Interviewer: How does a small protein cover exposed aromatic and aliphatic side chains while satisfying the charges and backbone groups beside them? That is the problem at this site on a flavodoxin-like domain-containing protein from Fusobacterium.

The target sequence is: MKKSLIVYYSLSGLTKKVVDVLKKFTDADIYEIDLEKPYSRLTAYTIGLGHCKTGYEPIIRNDIDLSDYDKIFIGGPAWWFTYAPPIHSFIKKYDLSDKVIYPFGTATSNFGSYFERFTKECKAKEMKKPLKIFKSTFKNNLEDTVKAWLDEEYIK

The starting minibinder, 65 residues long, is: QKPISDKELAKIAQKIADEVDDTEEFAKKFMETYKKYFPEKPGKSLKDIGKLLSKLSKEGLFKSQ

Co-folded model of the target and the binder:
């Protein structure tokens, strides 16, 4: 029996809050990307721009076997108007071509090219409509927003 | 000539980094501060300010904690 997996990276904890809600509604397994050389706030806000622009692949320290998973949520924070480098490393390291991918992300107000670039670079069997969570969503309707998206895109 | 040194600008970036929650907020605050110190320079996009910050980081101005 194939399972669902939530793959994520979170620096400030905002993306983790979305993951907690996804776990609540899906009971999926969780994989947090752990880096050999972590970012701090300062390095994400400074050298992170160059990393996002050049397609830098930070080394993932924790490994996972994807053979038991057919549906994979993948998400992280928007850094510099695109997806953060740990997400880039994950989709480059693992073969996702036989998986259904449920992209998600967190941003203050602007994802920029996050999901356009992610969709181009992630080889997937199927790419679902992304879940876009803005900072304002956390104050009001996070659970309702996530549930509505799951009802549209995800079949339990 | 800049009104402040690259070292001082890096210290300001560090202080802003401690106050905000993401790169969008960081870039906005840093851009406003940069305009105060360099009002005669052409307006810079959020991307241009981010490139300046990356340059300062690569110059080692943020390296030691």
């Amino acid at each position: 029996m194939k399972k669902s997996l939530i793959v994520y990276y979170s620096l400030s904890g905002l993306t983790k809050k979305v993951v907690d809600v996804l776990k609540k509604f899906t009971d999926a397994d969780i994989y947090e990307i752990d880096l050999e050389k972590p970012y701090s706030r300062l390095t994400a806000y400074t050298i992170g721009l160059g990393h996002c622009k050049t397609g830098y692949e930070p080394i993932i320290r924790n490994d996972i076997d994807l053979s038991d998973y057919d549906k994979i949520f993948i998400g992280g924070p928007a850094w510099w108007f695109t997806y953060a480098p740990p997400i880039h490393s994950f989709i480059k390291k693992y073969d996702l071509s036989d998986k259904v991918i449920y992209p998600f992300g967190t941003a203050t107000s602007n994802f920029g090219s996050y999901f356009e670039r992610f969709t181009k670079e992630c080889k997937a069997k199927e790419m679902k409509k992304p879940l876009k969570i803005f900072k304002s969503t956390f104050k009001n309707n996070l659970e309702d927003t996530v549930k509505a998206w799951l009802d549209e895109e995800y079949i339990k | 000539q800049k009104p402040i040194s690259d070292k001082e600008l890096a210290k300001i970036a560090q202080k802003i980094a401690d106050e905000v929650d993401d790169t969008e907020e960081f870039a906005k605050k840093f851009m406003e501060t940069y305009k105060k110190y360099f009002p005669e320079k052409p307006g810079k996009s959020l991307k241009d300010i981010g490139k300046l910050l990356s340059k300062l980081s690569k110059e080692g101005l943020f390296k030691s904690q």

Designer: Every structure and effect on binding here is a computational prediction, not a measurement. Each mutant is made from, and compared with, the best design so far, which is the baseline.

Interviewer: Is the binder worse after V20W, D21Q and E24F?

Designer: Yes, it is predicted to bind far worse. In the baseline, V20 rests on target Y45, D21 forms salt bridges with target R41 and K135, and E24 hydrogen-bonds to target S109 and N110. The mutant has no reliable pose. Removing both carboxylates probably hurts, but that cannot be separated from adding a bulky tryptophan.

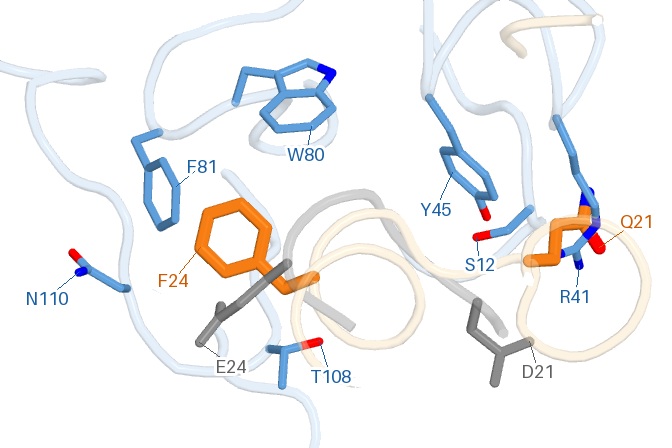
E24F and D21Q overlaid on the baseline pose near target R41, F81 and N110, with old side chains gray, new ones orange and target residues blue. Dashes in these pictures mark polar contacts in a single prediction; the text follows the consensus of the predictions, so the two can differ.

Interviewer: Quick check on L53Q: gain, loss, or wash?

Designer: A predicted loss. L53, on the binder's third helix, lies against target T46, and with glutamine the binder's placement becomes uncertain. A polar amide is presumably a poor substitute for that hydrocarbon contact.

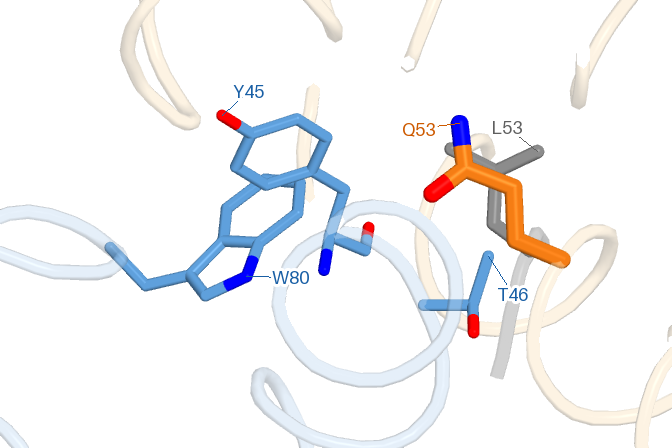
L53Q beside target Y45, T46 and W80.

Interviewer: Your verdict on D22P, S54E and F62S?

Designer: Highly detrimental in the prediction. The binder's loop residue D22 hydrogen-bonds to target Y45 and T108, S54 grazes target L49, and F62 covers target L42 and T46. No dependable pose emerges for the mutant. Proline may distort the loop and serine may give up useful packing, but neither is isolated here.

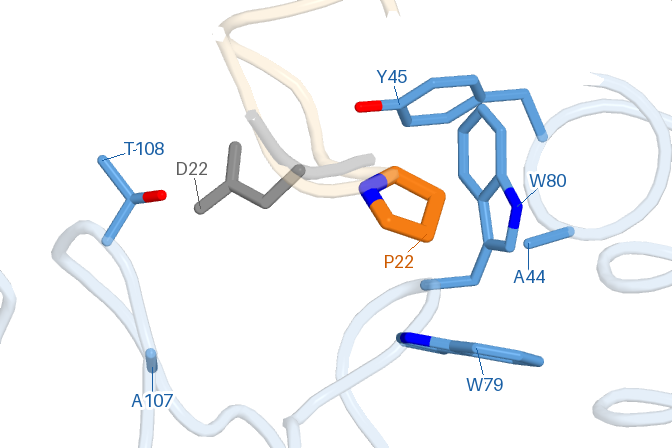
D22P among target Y45, W79, W80 and T108.

Interviewer: Do E24T and F62I reduce affinity?

Designer: Yes, predicted affinity decreases. The new contacts are uncertain. Threonine may be too short to reach target S109 and N110 from the second helix as E24 does, while isoleucine reshapes the side chain that meets target L42 and T46. Either could contribute.

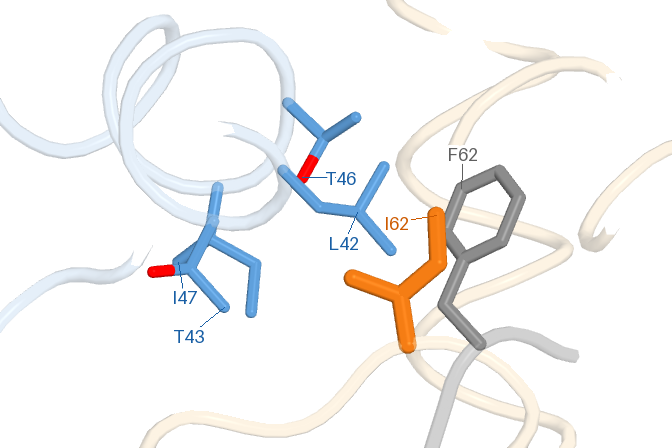
F62I near target L42, T46 and I47.

Interviewer: Describe how the Q65F mutant binds compared with the baseline.

Designer: It is expected to bind about as well. The binder's terminal glutamine has no lasting partner, whereas phenylalanine leans on target S40. A contact at a probably mobile chain end seems to add little, so Q65 stays.

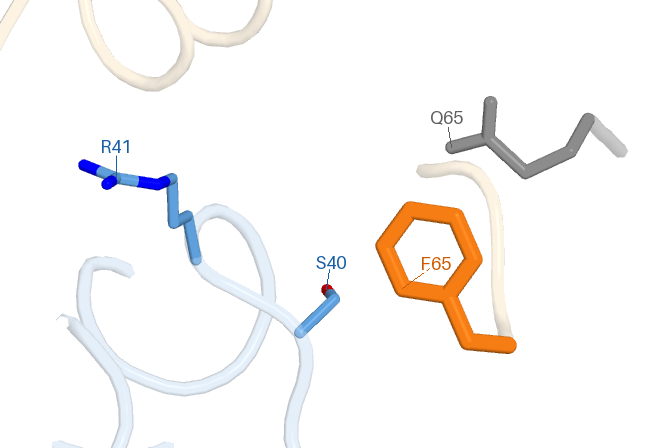
Q65F by target S40 and R41, with the old binder overlaid on the new pose.

Interviewer: Does L53F make a worse binder?

Designer: No, it is predicted to bind far better. Leucine reaches only target T46, while phenylalanine also meets target L49 and W80. Binder F26, L46 and I49 gain packing too, although V20 loses its backbone hydrogen bond to target Y45. The larger nonpolar ring likely fills space between these target side chains. L53F enters the baseline.

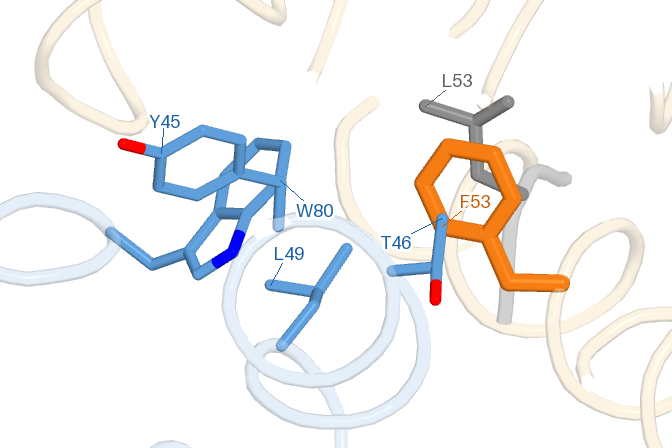
L53F among target Y45, T46, L49 and W80.

Interviewer: And I49L: gain, loss, or wash?

Designer: A computed gain. On the third helix, binder I49 touches the target's L49, and the replacement leucine contacts target W80 instead. Moving the branch farther from the backbone may fit the tryptophan ring better without adding bulk. This mutation is kept.

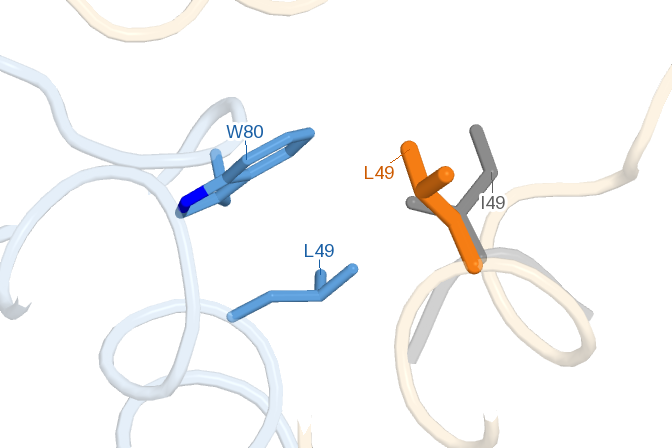
Binder mutation I49L with target L49 and W80.

Interviewer: What is the verdict on D22I?

Designer: Strongly detrimental, as modelled. Aspartate hydrogen-bonds to both the side chain and backbone of target T108, and the isoleucine mutant cannot be placed with confidence. A branched hydrocarbon cannot make those bonds, which suggests this position needs a polar group.

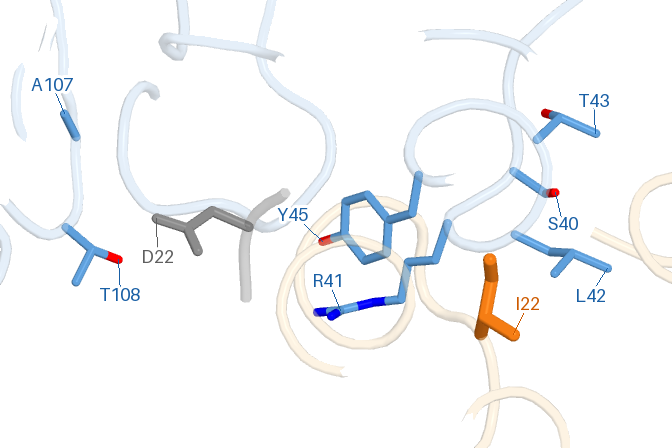
D22I overlaid on the baseline pose near target Y45, A107 and T108.

Interviewer: Do S57V and F62S lower affinity?

Designer: Yes, computed affinity falls. On the third helix, S57 only brushes target I47, while valine packs against target T46 and I47. However, S62 abandons the phenylalanine's contacts with target L42, T46 and I47, and binder L46 loses target F81. The lost packing plausibly outweighs what valine adds.

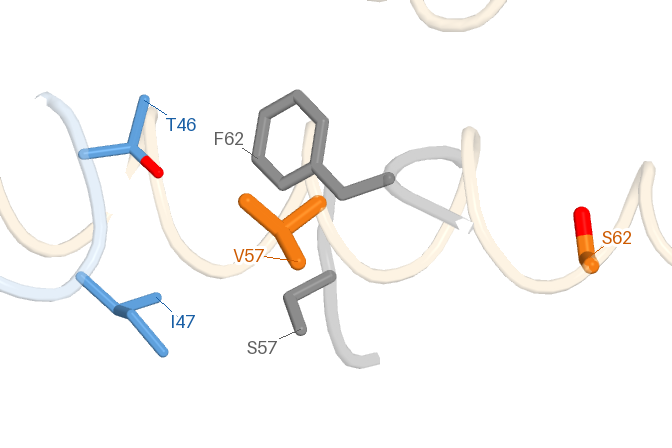
F62S and S57V by target T46 and I47, with the old binder overlaid on the new pose.

Interviewer: How does the mutant with D22E, E25K and F53R compare?

Designer: It is predicted to bind much more weakly, with no trustworthy pose. D22E lengthens a side chain bonded to target T108, E25K puts a positive charge where there was a salt bridge to target K135, and F53R replaces the ring against target T46 and W80 with a charged group. Any of these could hurt.

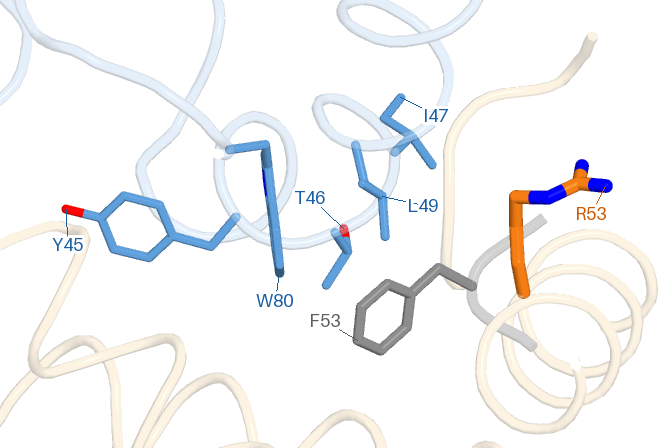
F53R overlaid on the baseline pose near target T46, L49 and W80.

Interviewer: Is binding worse with D22S and F62L?

Designer: No, modelled binding improves, and both mutations carry forward. S22 keeps the backbone hydrogen bond to target Y45 and a bond to target T108, but loses the one to that threonine's backbone. L62 covers target L42, T46 and I47 as phenylalanine does. Binder D21 also loses backbone bonds to target S12 and Y45, so the contacts do not explain the improvement.

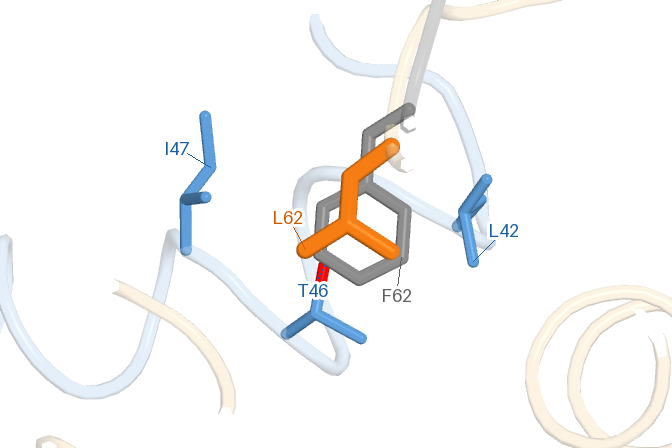
F62L with target L42, T46 and I47.

Interviewer: Is T23D a gain, a loss, or a wash?

Designer: A large predicted loss. At the start of the second helix, T23 nestles among target Y45, W79 and W80 and hydrogen-bonds to the W80 backbone. The mutant's pose is unresolved, but aspartate lacks threonine's methyl group, and burying its charge among aromatic rings is probably costly.

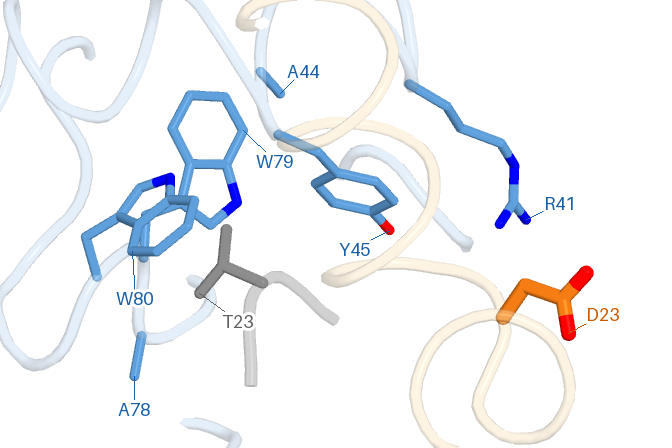
T23D overlaid on the baseline pose among target Y45, W79 and W80.

Interviewer: Verdict on S22Q, E25Q and L46W?

Designer: Detrimental, by prediction. Q22 reaches farther than serine, adding target L14 and A107, and W46 meets target W80 and F81 as leucine does. But Q25 gives up the salt bridge to target K135 and the hydrogen bond to target T108, while binder D21 loses its bridge to target R41. Those charge pairs may matter more than the added contacts.

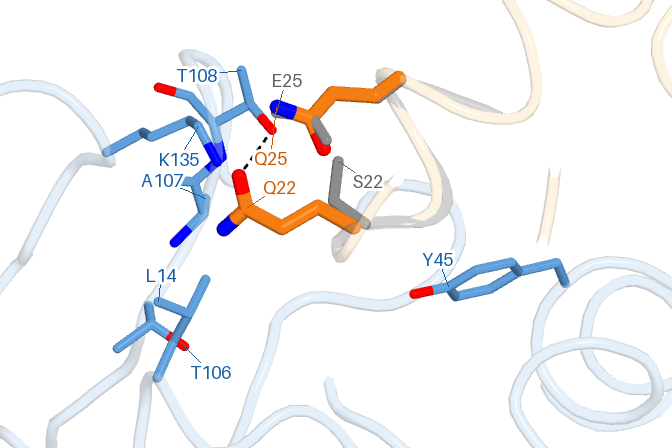
S22Q and E25Q near target L14, T108 and K135.

Interviewer: Does affinity drop with E24Y and F26R?

Designer: Yes, it is expected to drop. Y24 trades the glutamate's hydrogen bonds with target S109 and N110 for packing against target F81. On the same helix, F26 lies against target Y45, T46 and W80. Arginine retains Y45 and bonds to the backbone of target R41, but brings like charges together. Binder S22 also loses its hydrogen bonds to the target. Both mutations are plausible causes.

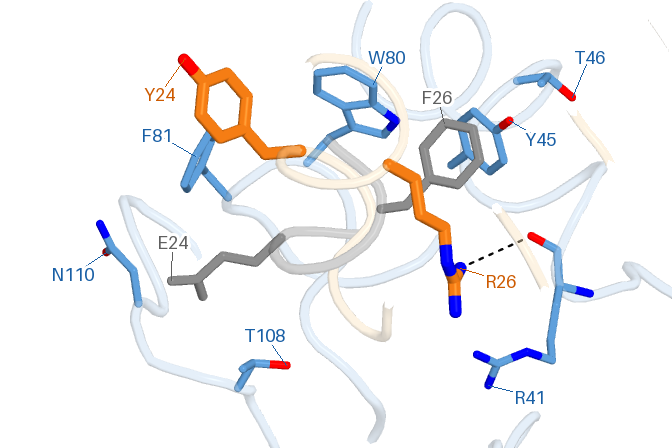
F26R and E24Y near target R41, Y45, F81 and N110.

Interviewer: Describe binding with E24N and S57T.

Designer: It is modelled as far weaker than the baseline's. N24 touches target F81 but lacks the glutamate's bonds to target S109 and N110, and neighbouring binder E25 loses target T108 and K135. T57 only skims target I47, where serine packs. The shorter, neutral residue at 24 may unsettle this polar network, though its effect is not isolated.

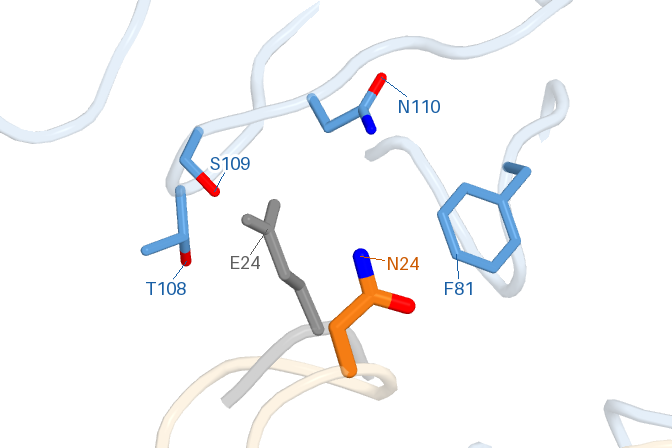
E24N with target F81, T108, S109 and N110.

Interviewer: Is the binder worse after E40N, G43L and L46I?

Designer: No, it is predicted to be better, and all three join the baseline. On the third helix, I46 keeps leucine's contacts with target W80 and F81 and adds target L49. Binder loop positions 40 and 43 have no persistent target contact before or after. The broader packing may help, but so might a change in the loop's shape.

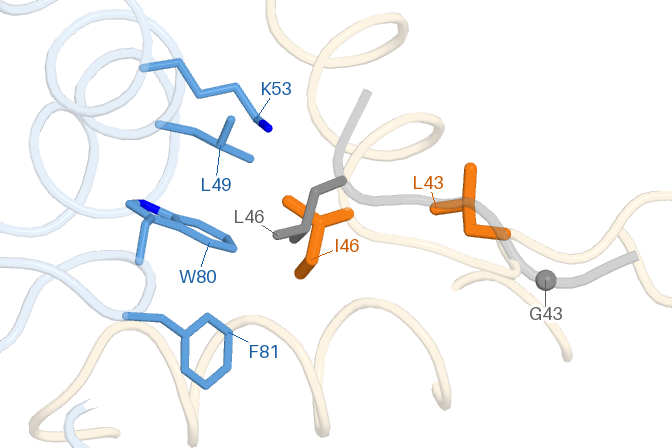
L46I and G43L with target L49, K53, W80 and F81.

Interviewer: Gain, loss, or wash for T33E?

Designer: A computed wash. Neither threonine nor glutamate at this second-helix position engages the target steadily, which probably explains why the charge is tolerated. T33 stays.

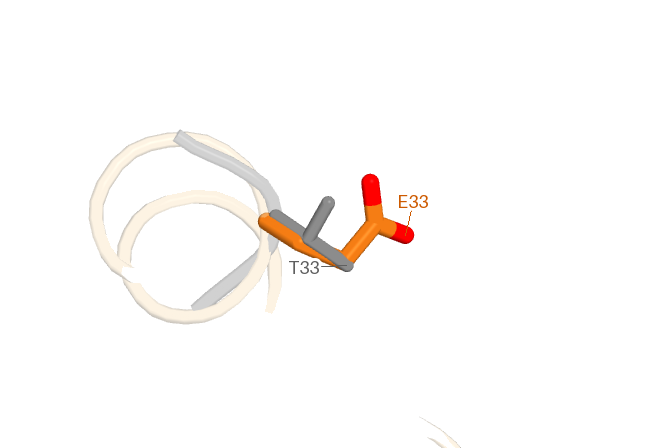
T33E, with no target residue near enough to draw.

Interviewer: And the verdict on F26R with L49I?

Designer: Very detrimental, the prediction says. R26 loses the phenylalanine's contact with target T46 and again sits close to the positive target R41, while binder S22 again loses its bonds to target Y45 and T108. Binder I49 leaves target W80 and just grazes target L49. Reversing the favorable I49L likely compounds the charge repulsion.

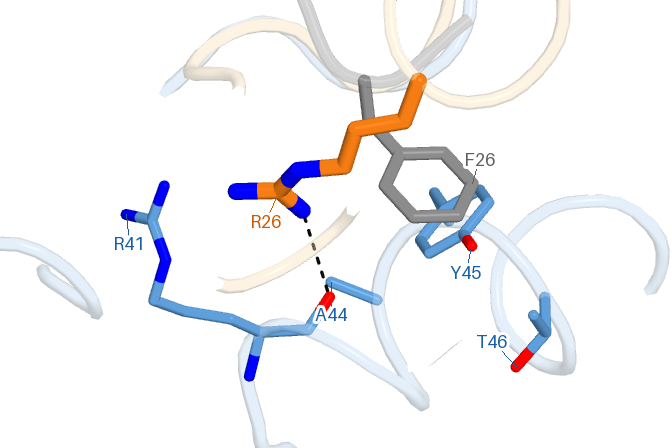
F26R beside target R41, Y45 and T46.

Interviewer: Which design ranks best overall?

Designer: The one carrying D22S, E40N, G43L, L46I, I49L, L53F and F62L. It is predicted to bind far better than the start, with a confidently modelled interface.

Its sequence is: QKPISDKELAKIAQKIADEVDSTEEFAKKFMETYKKYFPNKPLKSIKDLGKLFSKLSKEGLLKSQ

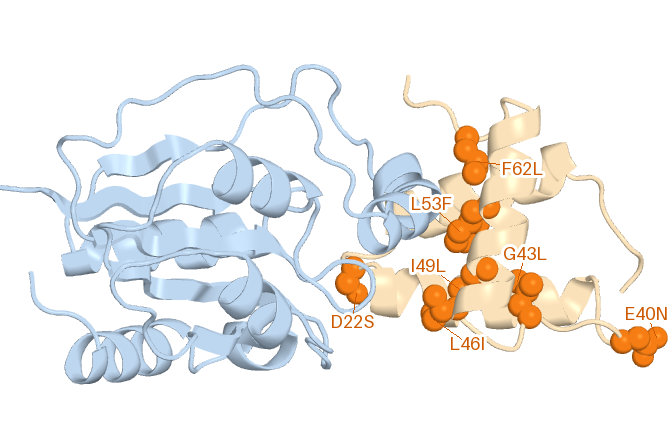
The final complex, with the target pale blue, the binder pale orange and side chains that differ from the start as orange spheres.

Interviewer: So what does this target want from a binder?

Designer: The predictions favor fitted nonpolar packing beside a polar network. For packing, they favor phenylalanine at binder position 53, spanning target T46, L49 and W80, and leucine at 49 against target W80. Binder I46, F26 and L62 extend that cover to target F81, Y45 and L42 respectively, though their support comes from combined mutations.

In the polar stretch, they favor serine or aspartate at binder 22 and threonine at 23. Combined mutations also suggest keeping binder D21 for target R41 and K135, E25 for target K135, and E24 for target S109 and N110. They argue against isoleucine at binder 22, aspartate at 23 and polar residues at 53, and, less directly, against arginine at 26 and shrinking 62 to serine.